# Mutating a minibinder against an Aerococcus flavodoxin

A tyrosine on a surface loop is the landmark of this site on a putative flavodoxin from Aerococcus. Two helices of an 84-residue minibinder meet around it. Nothing here has been measured: all structures and effects on binding are computer predictions.

Target sequence: MKICIVYSSLRGNTEAAAFILASFLEDLGLSHQLVGADAYDYETLLEADGLAIGSYTYGNHAEIPEELLDLYEDLPDFIQANPKLKQALAVFGSGDRDYPIYAKAVDDFAEIIEKSGGHLLAARVKIDGYPDYDEEIAGLAAIAQAFLKIERENKK

Starting binder: MLLPEAELPDFLDSRRGRPLHYILRYMLRQHGGDPDALAAALDDRSFDSFLNAFDRVYGGDARNDPERRAALRADFVAIVRAAQ

Co-folded model of the target and the binder:
């Protein structure tokens, strides 16, 4: 299976989390591709067998970054066009607990996935600033392990 | 400017250094496990990604400090070897 990690990062926090996830996928021998949100296209995502979305939360109104809005809006149609992804979706991203609404972009992506008939394969991972807490790193590792389980089940 | 080379392994295994350790191990594996190959292939854009991670751990702004940037470039192979 090929796993696509699509991410946007402003201060490098979500990018660091994306690289940590990629490191865990590499350790497990899972084929993957890191794609910055400015370089993604819909055809590349249609070839993916799994999708992990990394989004930071912007501003006091807890907004999804502009460069991820097209993905957010297209995700319902994308899931319908690619039913194998319904069980192979993950969401992570950085926020800041000092803001009134913590890492809401992660929740927004999780919500649209569920409304579209998708299901997160593991718990969403919210990161407070730089991803250096054990629970944050363990959450990313759990996403990688969940992809491995799907790959093993597909090879039965 | 950098931690002494003897302290790098312990730092990379610490809570603060661990995210950088994962990033460096990933980059190294993309270059066949060869620190010199990674250093030779690393363009300015990819090195800036490393600097972002490094600055978050140590503090500072190496992208806007040419002396610090040059020092980190010179030390990069040793840092990668410590991450193996």
């Amino acid at each position: 299976m090929k796993i696509c990690i699509v991410y946007s990062s402003l201060r490098g926090n979500t990018e660091a989390a994306a690289f940590i996830l990629a490191s865990f996928l590499e350790d497990l021998g899972l084929s993957h591709q890191l794609v910055g949100a400015d370089a993604y296209d819909y055809e590349t995502l249609l070839e993916a067998d799994g999708l992990a979305i990394g989004s930071y939360t912007y501003g006091n109104h807890a907004e999804i970054p502009e460069e991820l809005l097209d993905l957010y809006e297209d995700l319902p149609d994308f899931i319908q066009a690619n039913p194998k992804l319904k069980q192979a979706l993950a969401v992570f991203g950085s926020g800041d607990r000092d803001y009134p609404i913590y890492a809401k972009a992660v929740d927004d992506f999780a919500e649209i996935i569920e409304k579209s008939g998708g299901h997160l394969l593991a718990a969403r991972v919210k990161i407070d600033g730089y991803p250096d807490y054990d629970e944050e790193i363990a959450g990313l590792a759990a996403i990688a392990q969940a992809f491995l389980k799907i790959e093993r089940e597909n090879k039965k | 400017m950098l931690l002494p080379e003897a302290e790098l392994p312990d730092f990379l295994d610490s809570r603060r250094g661990r995210p950088l350790h994962y990033i460096l191990r990933y980059m190294l594996r993309q270059h066949g496990g060869d620190p010199d190959a990674l250093a030779a292939a690393l363009d300015d854009r990819s090195f800036d990604s490393f600097l972002n991670a490094f600055d978050r751990v140590y503090g500072g702004d190496a992208r806007n400090d040419p002396e610090r940037r040059a020092a980190l470039r010179a030390d990069f192979v040793a840092i990668v070897r410590a991450a193996q």

That tyrosine is target Y130. The binder's second helix runs past it and across a hydrophobic patch with acidic edges, while the fourth helix faces the target's R11 to N13 stretch. Each round mutates the working design, the best so far. Residues are the binder's unless assigned to the target.

## Round 1: R to T at position 15, Y to K at position 26

R15 forms a salt bridge with target D132 and rests against target Y133. Y26 lies across target F19, A22, S23, E26, H32 and L34, hydrogen-bonding to the histidine. Grafting both mutations onto the working design greatly loosens its predicted grip. No reliable bound arrangement emerges, so either loss, or both, could be responsible.

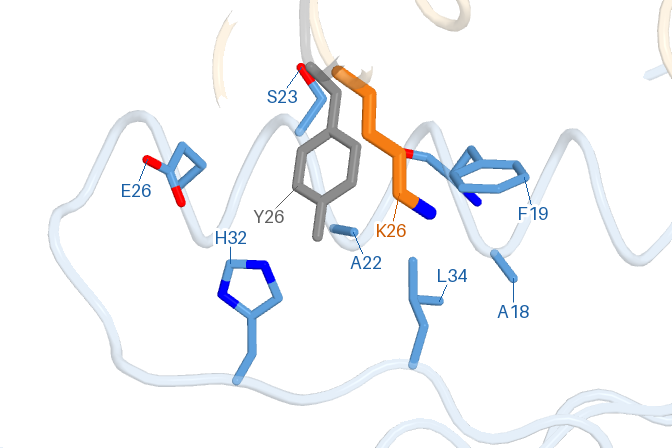
Y to K at position 26, overlaid on the earlier design's pose near target F19, H32 and L34, with the old side chain gray, the new orange and the target blue. Here and below, any dashes link polar atoms that lie close in one sampled model; only those that persist from model to model count as bonds in the text.

## Round 2: M to R at position 1, V to I at position 77

Neither M1, in a loop, nor V77, in the fifth helix, steadily touches the target. The variant is predicted to be about as good a binder as the working design. The new residues also stay clear of the interface, and neither is kept.

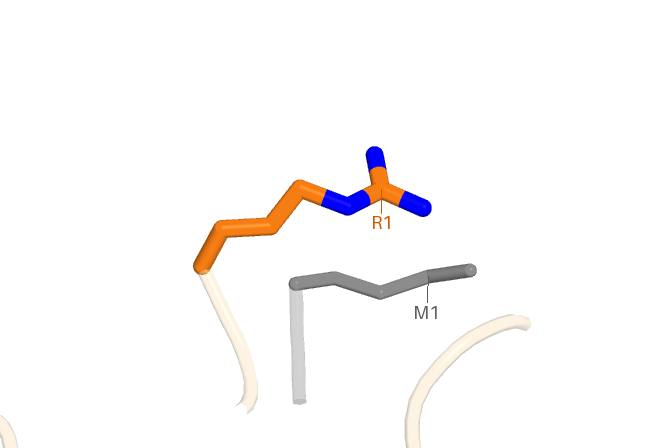
M to R at position 1, with no target residue near enough to draw.

## Round 3: L to I at position 20, R to L at position 56

L20 grazes target Y130. R56 lies against target R11 and Y130, hydrogen-bonding to the former's backbone and to target N13. Next to the working design, this variant is predicted to bind better, and both mutations carry forward.

I20 still only grazes the tyrosine, while L56 settles against target G12, N13 and Y130. Elsewhere, S49 gains contact with target F19 and R15 leaves target Y133. Removing a positive charge near target R11 may help, but this round cannot separate the two mutations.

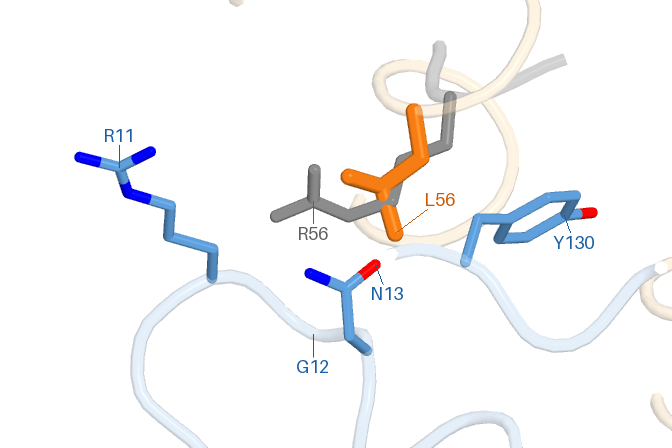
R to L at position 56, with target R11, G12, N13 and Y130.

## Round 4: N to K at position 52

N52, in the fourth helix, touches target G12 and hydrogen-bonds to target E15. The variant shows essentially unchanged predicted binding and is set aside. K52 makes a salt bridge with the same glutamate, apparently an even trade.

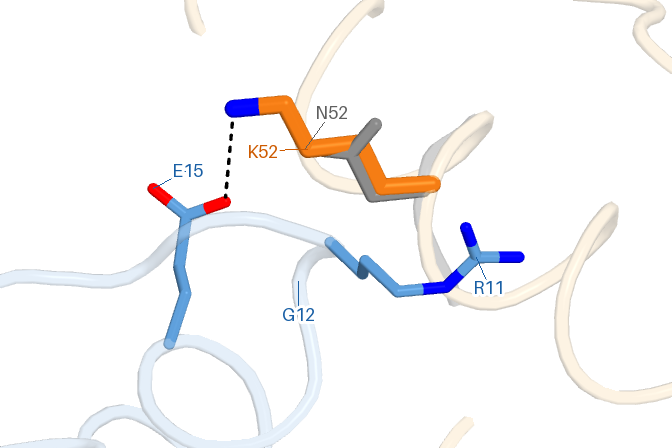
N to K at position 52, with target R11, G12 and E15.

## Round 5: P to A at position 19, I to L at position 20

P19 nestles among target I20, Y130 and D132, while the binder's I20 brushes the tyrosine. Predicted binding decreases. A19 reaches only target Y130, and L20 remains peripheral. The proline ring probably fills space that alanine cannot, although position 20 may contribute.

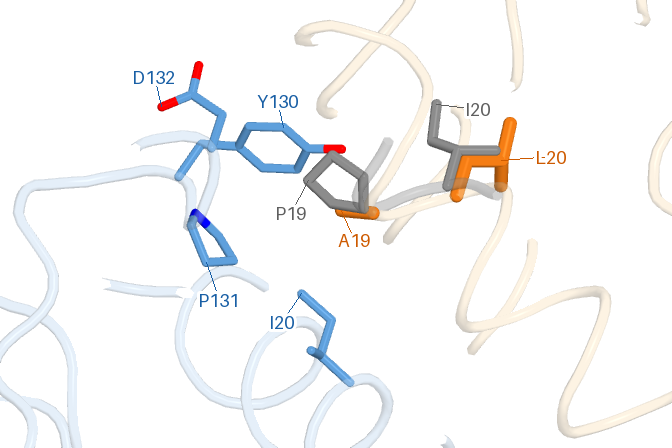
P to A at position 19 and I to L at position 20, with target I20, Y130, P131 and D132.

## Round 6: V to M at position 57

V57, in the fourth helix, leans on target Y130. Putting methionine here loosens the predicted grip. M57 touches the same ring and gains no partner, so its extra length may simply crowd the spot.

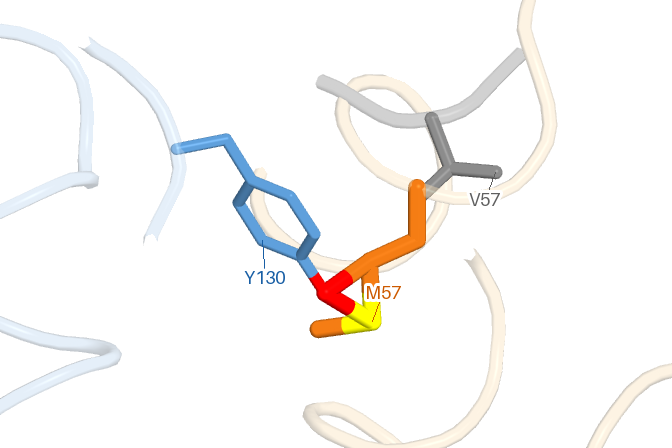
V to M at position 57, with target Y130.

## Round 7: L to R at position 56

L56 spans target G12, N13 and Y130. The variant is predicted to be a worse binder than the working design. The restored arginine touches only the tyrosine, perhaps repelled by target R11. This reversal supports leucine's share in the round 3 gain.

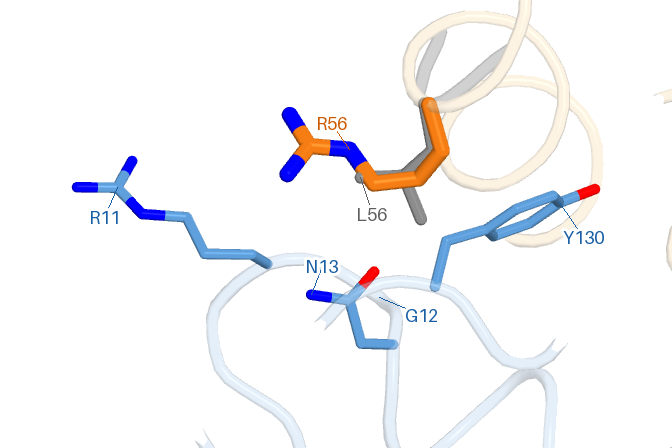
L to R at position 56, with target R11, G12, N13 and Y130.

## Round 8: R to L at position 18

R18 pairs with target D134 and lies along target I137. Compared with the working design, the variant binds worse in the model. L18 hardly reaches the isoleucine, and a new salt bridge from R16 to target D132 does not compensate. Arginine's length and charge both seem useful here.

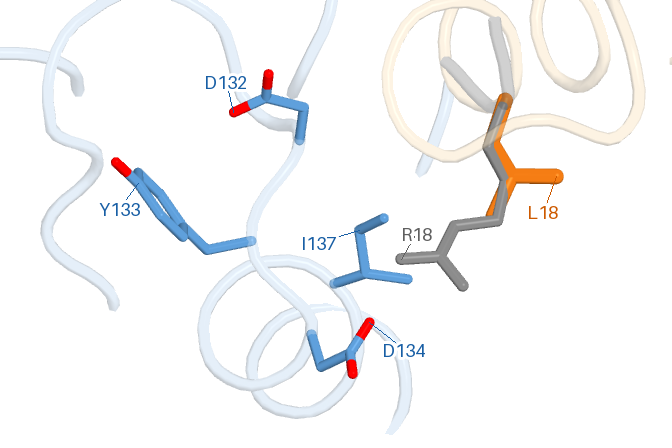
R to L at position 18, with target D132, Y133, D134 and I137.

## Round 9: R to F at position 15, R to M at 29, R to E at 45, S to L at 49

R15 and R29 form salt bridges with target D132 and D27, respectively. R45 skims target G36 and D38, and S49 hydrogen-bonds to target E15 beside target F19. The variant shows reduced predicted binding.

F15 and E45 find no steady partner, M29 keeps only a contact with target E26, and L49 rests on target E15, A16 and F19. L56 also slips off target G12 and N13. Stripping three arginines from a binder facing an acidic surface is a plausible cause, though none is isolated.

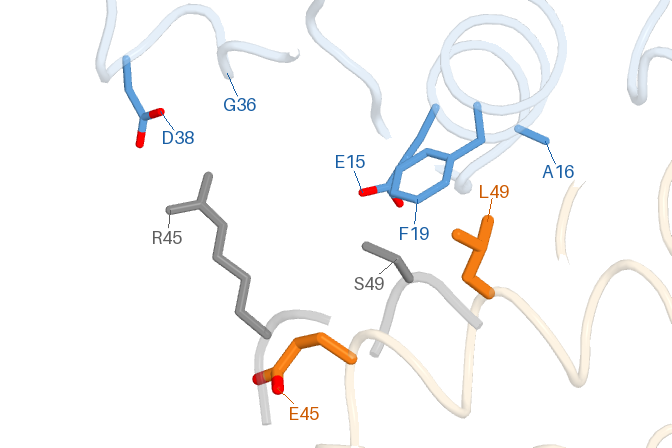
S to L at position 49 and R to E at position 45, with target E15, A16, F19, G36 and D38.

## Round 10: Y to M at position 26, M to K at 27, R to K at 45, L to M at 56

Y26 stretches from target F19 to the strand carrying target H32 and L34, and M27 also touches that phenylalanine. R45 skims target G36 and D38, while L56 covers target G12, N13 and Y130. Predicted binding falls sharply.

M26 no longer reaches the strand, K27 brings a charge against target F19, K45 makes no steady contact, and M56 retains only target Y130. R63 also ends up near the like-charged target R11. Several of these changes could share the blame.

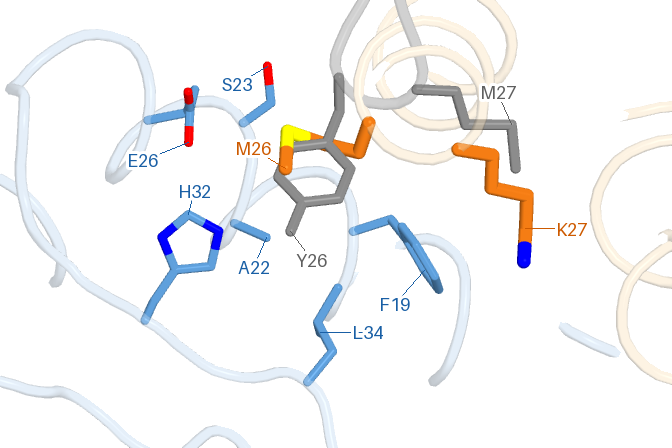
Y to M at position 26 and M to K at position 27, with target F19, A22, S23, E26, H32 and L34.

## Round 11: V to A at position 57

V57 still rests on target Y130. Substituting alanine tightens the predicted grip, and the variant becomes the working design. A57 keeps the contact, while R16 now engages target Y130 and D132, and R15 regains target Y133. Together with round 6, this suggests that less bulk here lets the binder seat more closely against the loop.

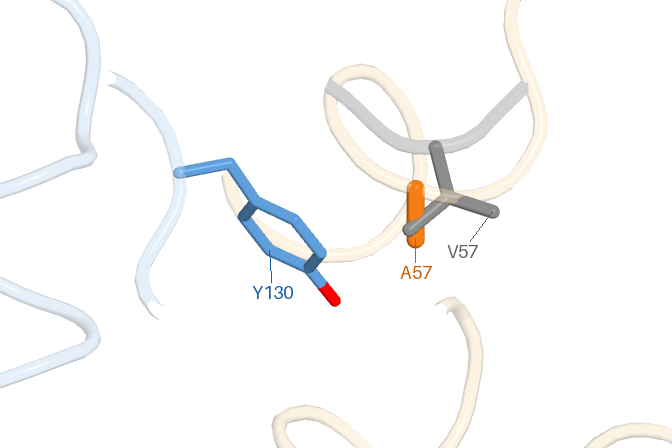
V to A at position 57, with target Y130.

## Round 12: Y to F at position 22, R to N at 29, F to Y at 54, Y to F at 58

Y22 sits on target I20, F24 and I137. R29 touches target E26 and pairs with target D27, while F54 and Y58 have no steady target partner. The variant is predicted to be a better binder, and all four mutations carry forward.

F22 keeps the same neighbors, N29 gives up the salt bridge, and positions 54 and 58 stay off the interface. P19 adds target P131, and L56 adds target R11. Dropping a hydroxyl may suit the hydrophobic patch, but no single mutation can be credited.

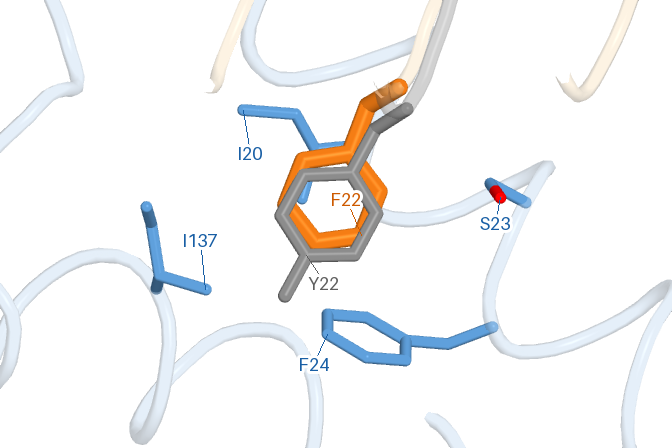
Y to F at position 22, with target I20, S23, F24 and I137.

## Round 13: L to V at position 56

L56 now touches target R11, G12, N13 and Y130. Beside the working design, the variant is expected to bind worse. V56 holds only the tyrosine, and P19 loses target I20. Valine is probably too short to bridge the gap.

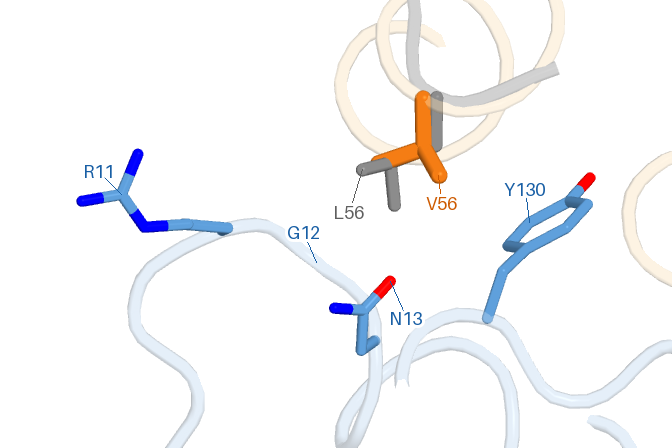
L to V at position 56, with target R11, G12, N13 and Y130.

## Round 14: R to D at position 25, L to F at position 56

R25 pairs with target D27, and L56 links the target's R11 to N13 stretch with its Y130. The variant shows greatly reduced predicted binding. D25 has no steady partner, F56 shifts to target Y130 and D132, and R16 loses its hold on both. Charge reversal and an ill-fitting ring may each contribute.

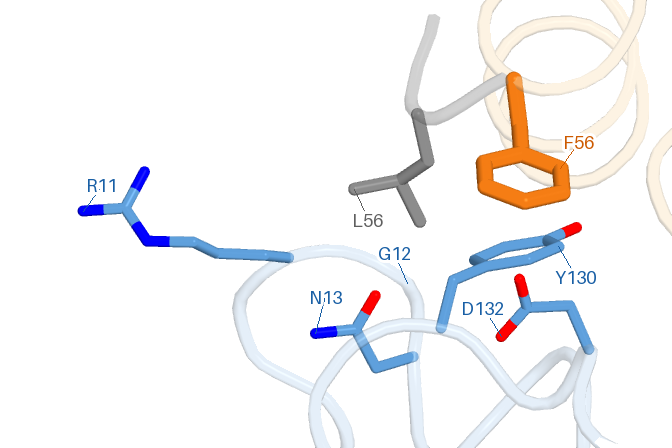
L to F at position 56, with target R11, G12, N13, Y130 and D132.

## Round 15: R to F at position 15

R15 binds target D132 through a salt bridge and a hydrogen bond to its backbone, and also touches target Y133. Predicted binding drops steeply, and the model cannot place the binder with confidence. Phenylalanine can make neither polar interaction, which suggests that this arginine is an anchor.

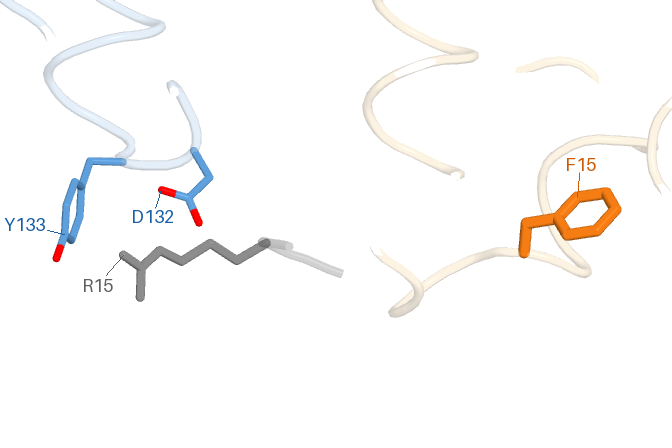
R to F at position 15, overlaid on the earlier design's pose near target D132 and Y133.

## Round 16: H to N at position 31, R to S at 45, L to E at 56, A to R at 78

H31 and A78 lack steady target contacts. R45 now pairs with target D38, and L56 touches target R11, G12, N13 and Y130. Grafting in these mutations leaves the predicted grip about the same, so they are not kept.

N31, S45 and R78 have no steady partners. E56 stays on target Y130, forms a salt bridge with target R11 and hydrogen-bonds to target N13. These polar links may substitute for leucine's fit, though the mutations could also offset one another.

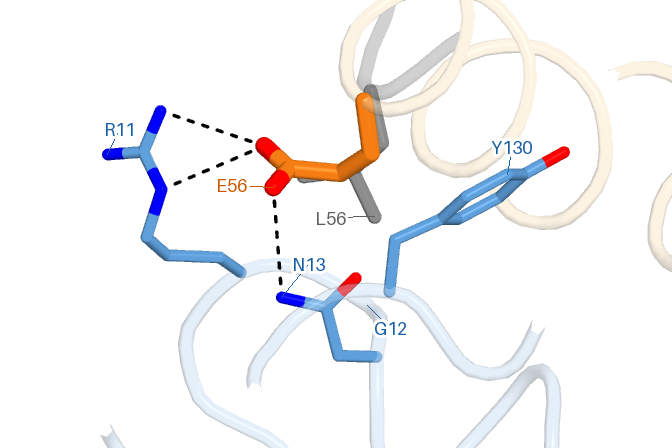
L to E at position 56, with target R11, G12, N13 and Y130.

## The resulting design

The round 12 design is the best overall, with a confidently modelled interface and far better predicted binding than the start. It carries I20, F22, N29, Y54, L56, A57 and F58.

Final binder: MLLPEAELPDFLDSRRGRPIHFILRYMLNQHGGDPDALAAALDDRSFDSFLNAYDLAFGGDARNDPERRAALRADFVAIVRAAQ

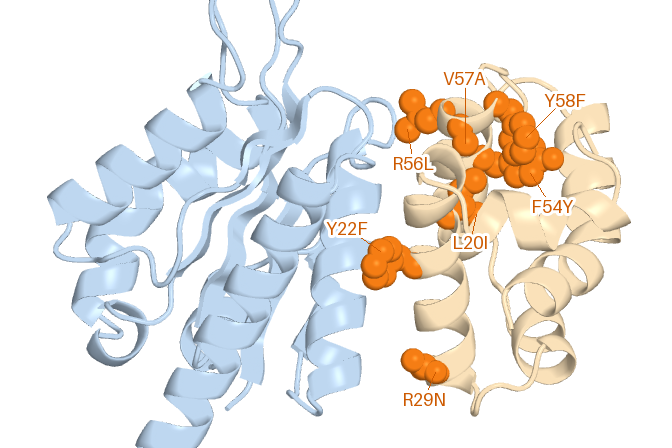
The final complex, with the target pale blue, the binder pale orange and side chains that differ from the start as orange spheres.

## What this target wants

The predictions favor arginines along the target's acidic edges, most clearly R15 against target D132 and R18 against target D134. R16 and R25 add salt bridges, while those at positions 29 and 45 appear dispensable. Between the edges, the favored design uses P19 beside target Y130, F22 on target I20, F24 and I137, and Y26 reaching from target F19 to H32. Both variants lacking Y26 fare far worse, though each carries other mutations.

On the fourth helix, the predictions favor a small residue at position 57 and leucine at 56, which bridges target Y130 and the R11 to N13 stretch. Glutamate may also be tolerated at 56. They argue against arginine or valine there, bulk at 57, and hydrophobic replacements for the arginines at 15 and 18.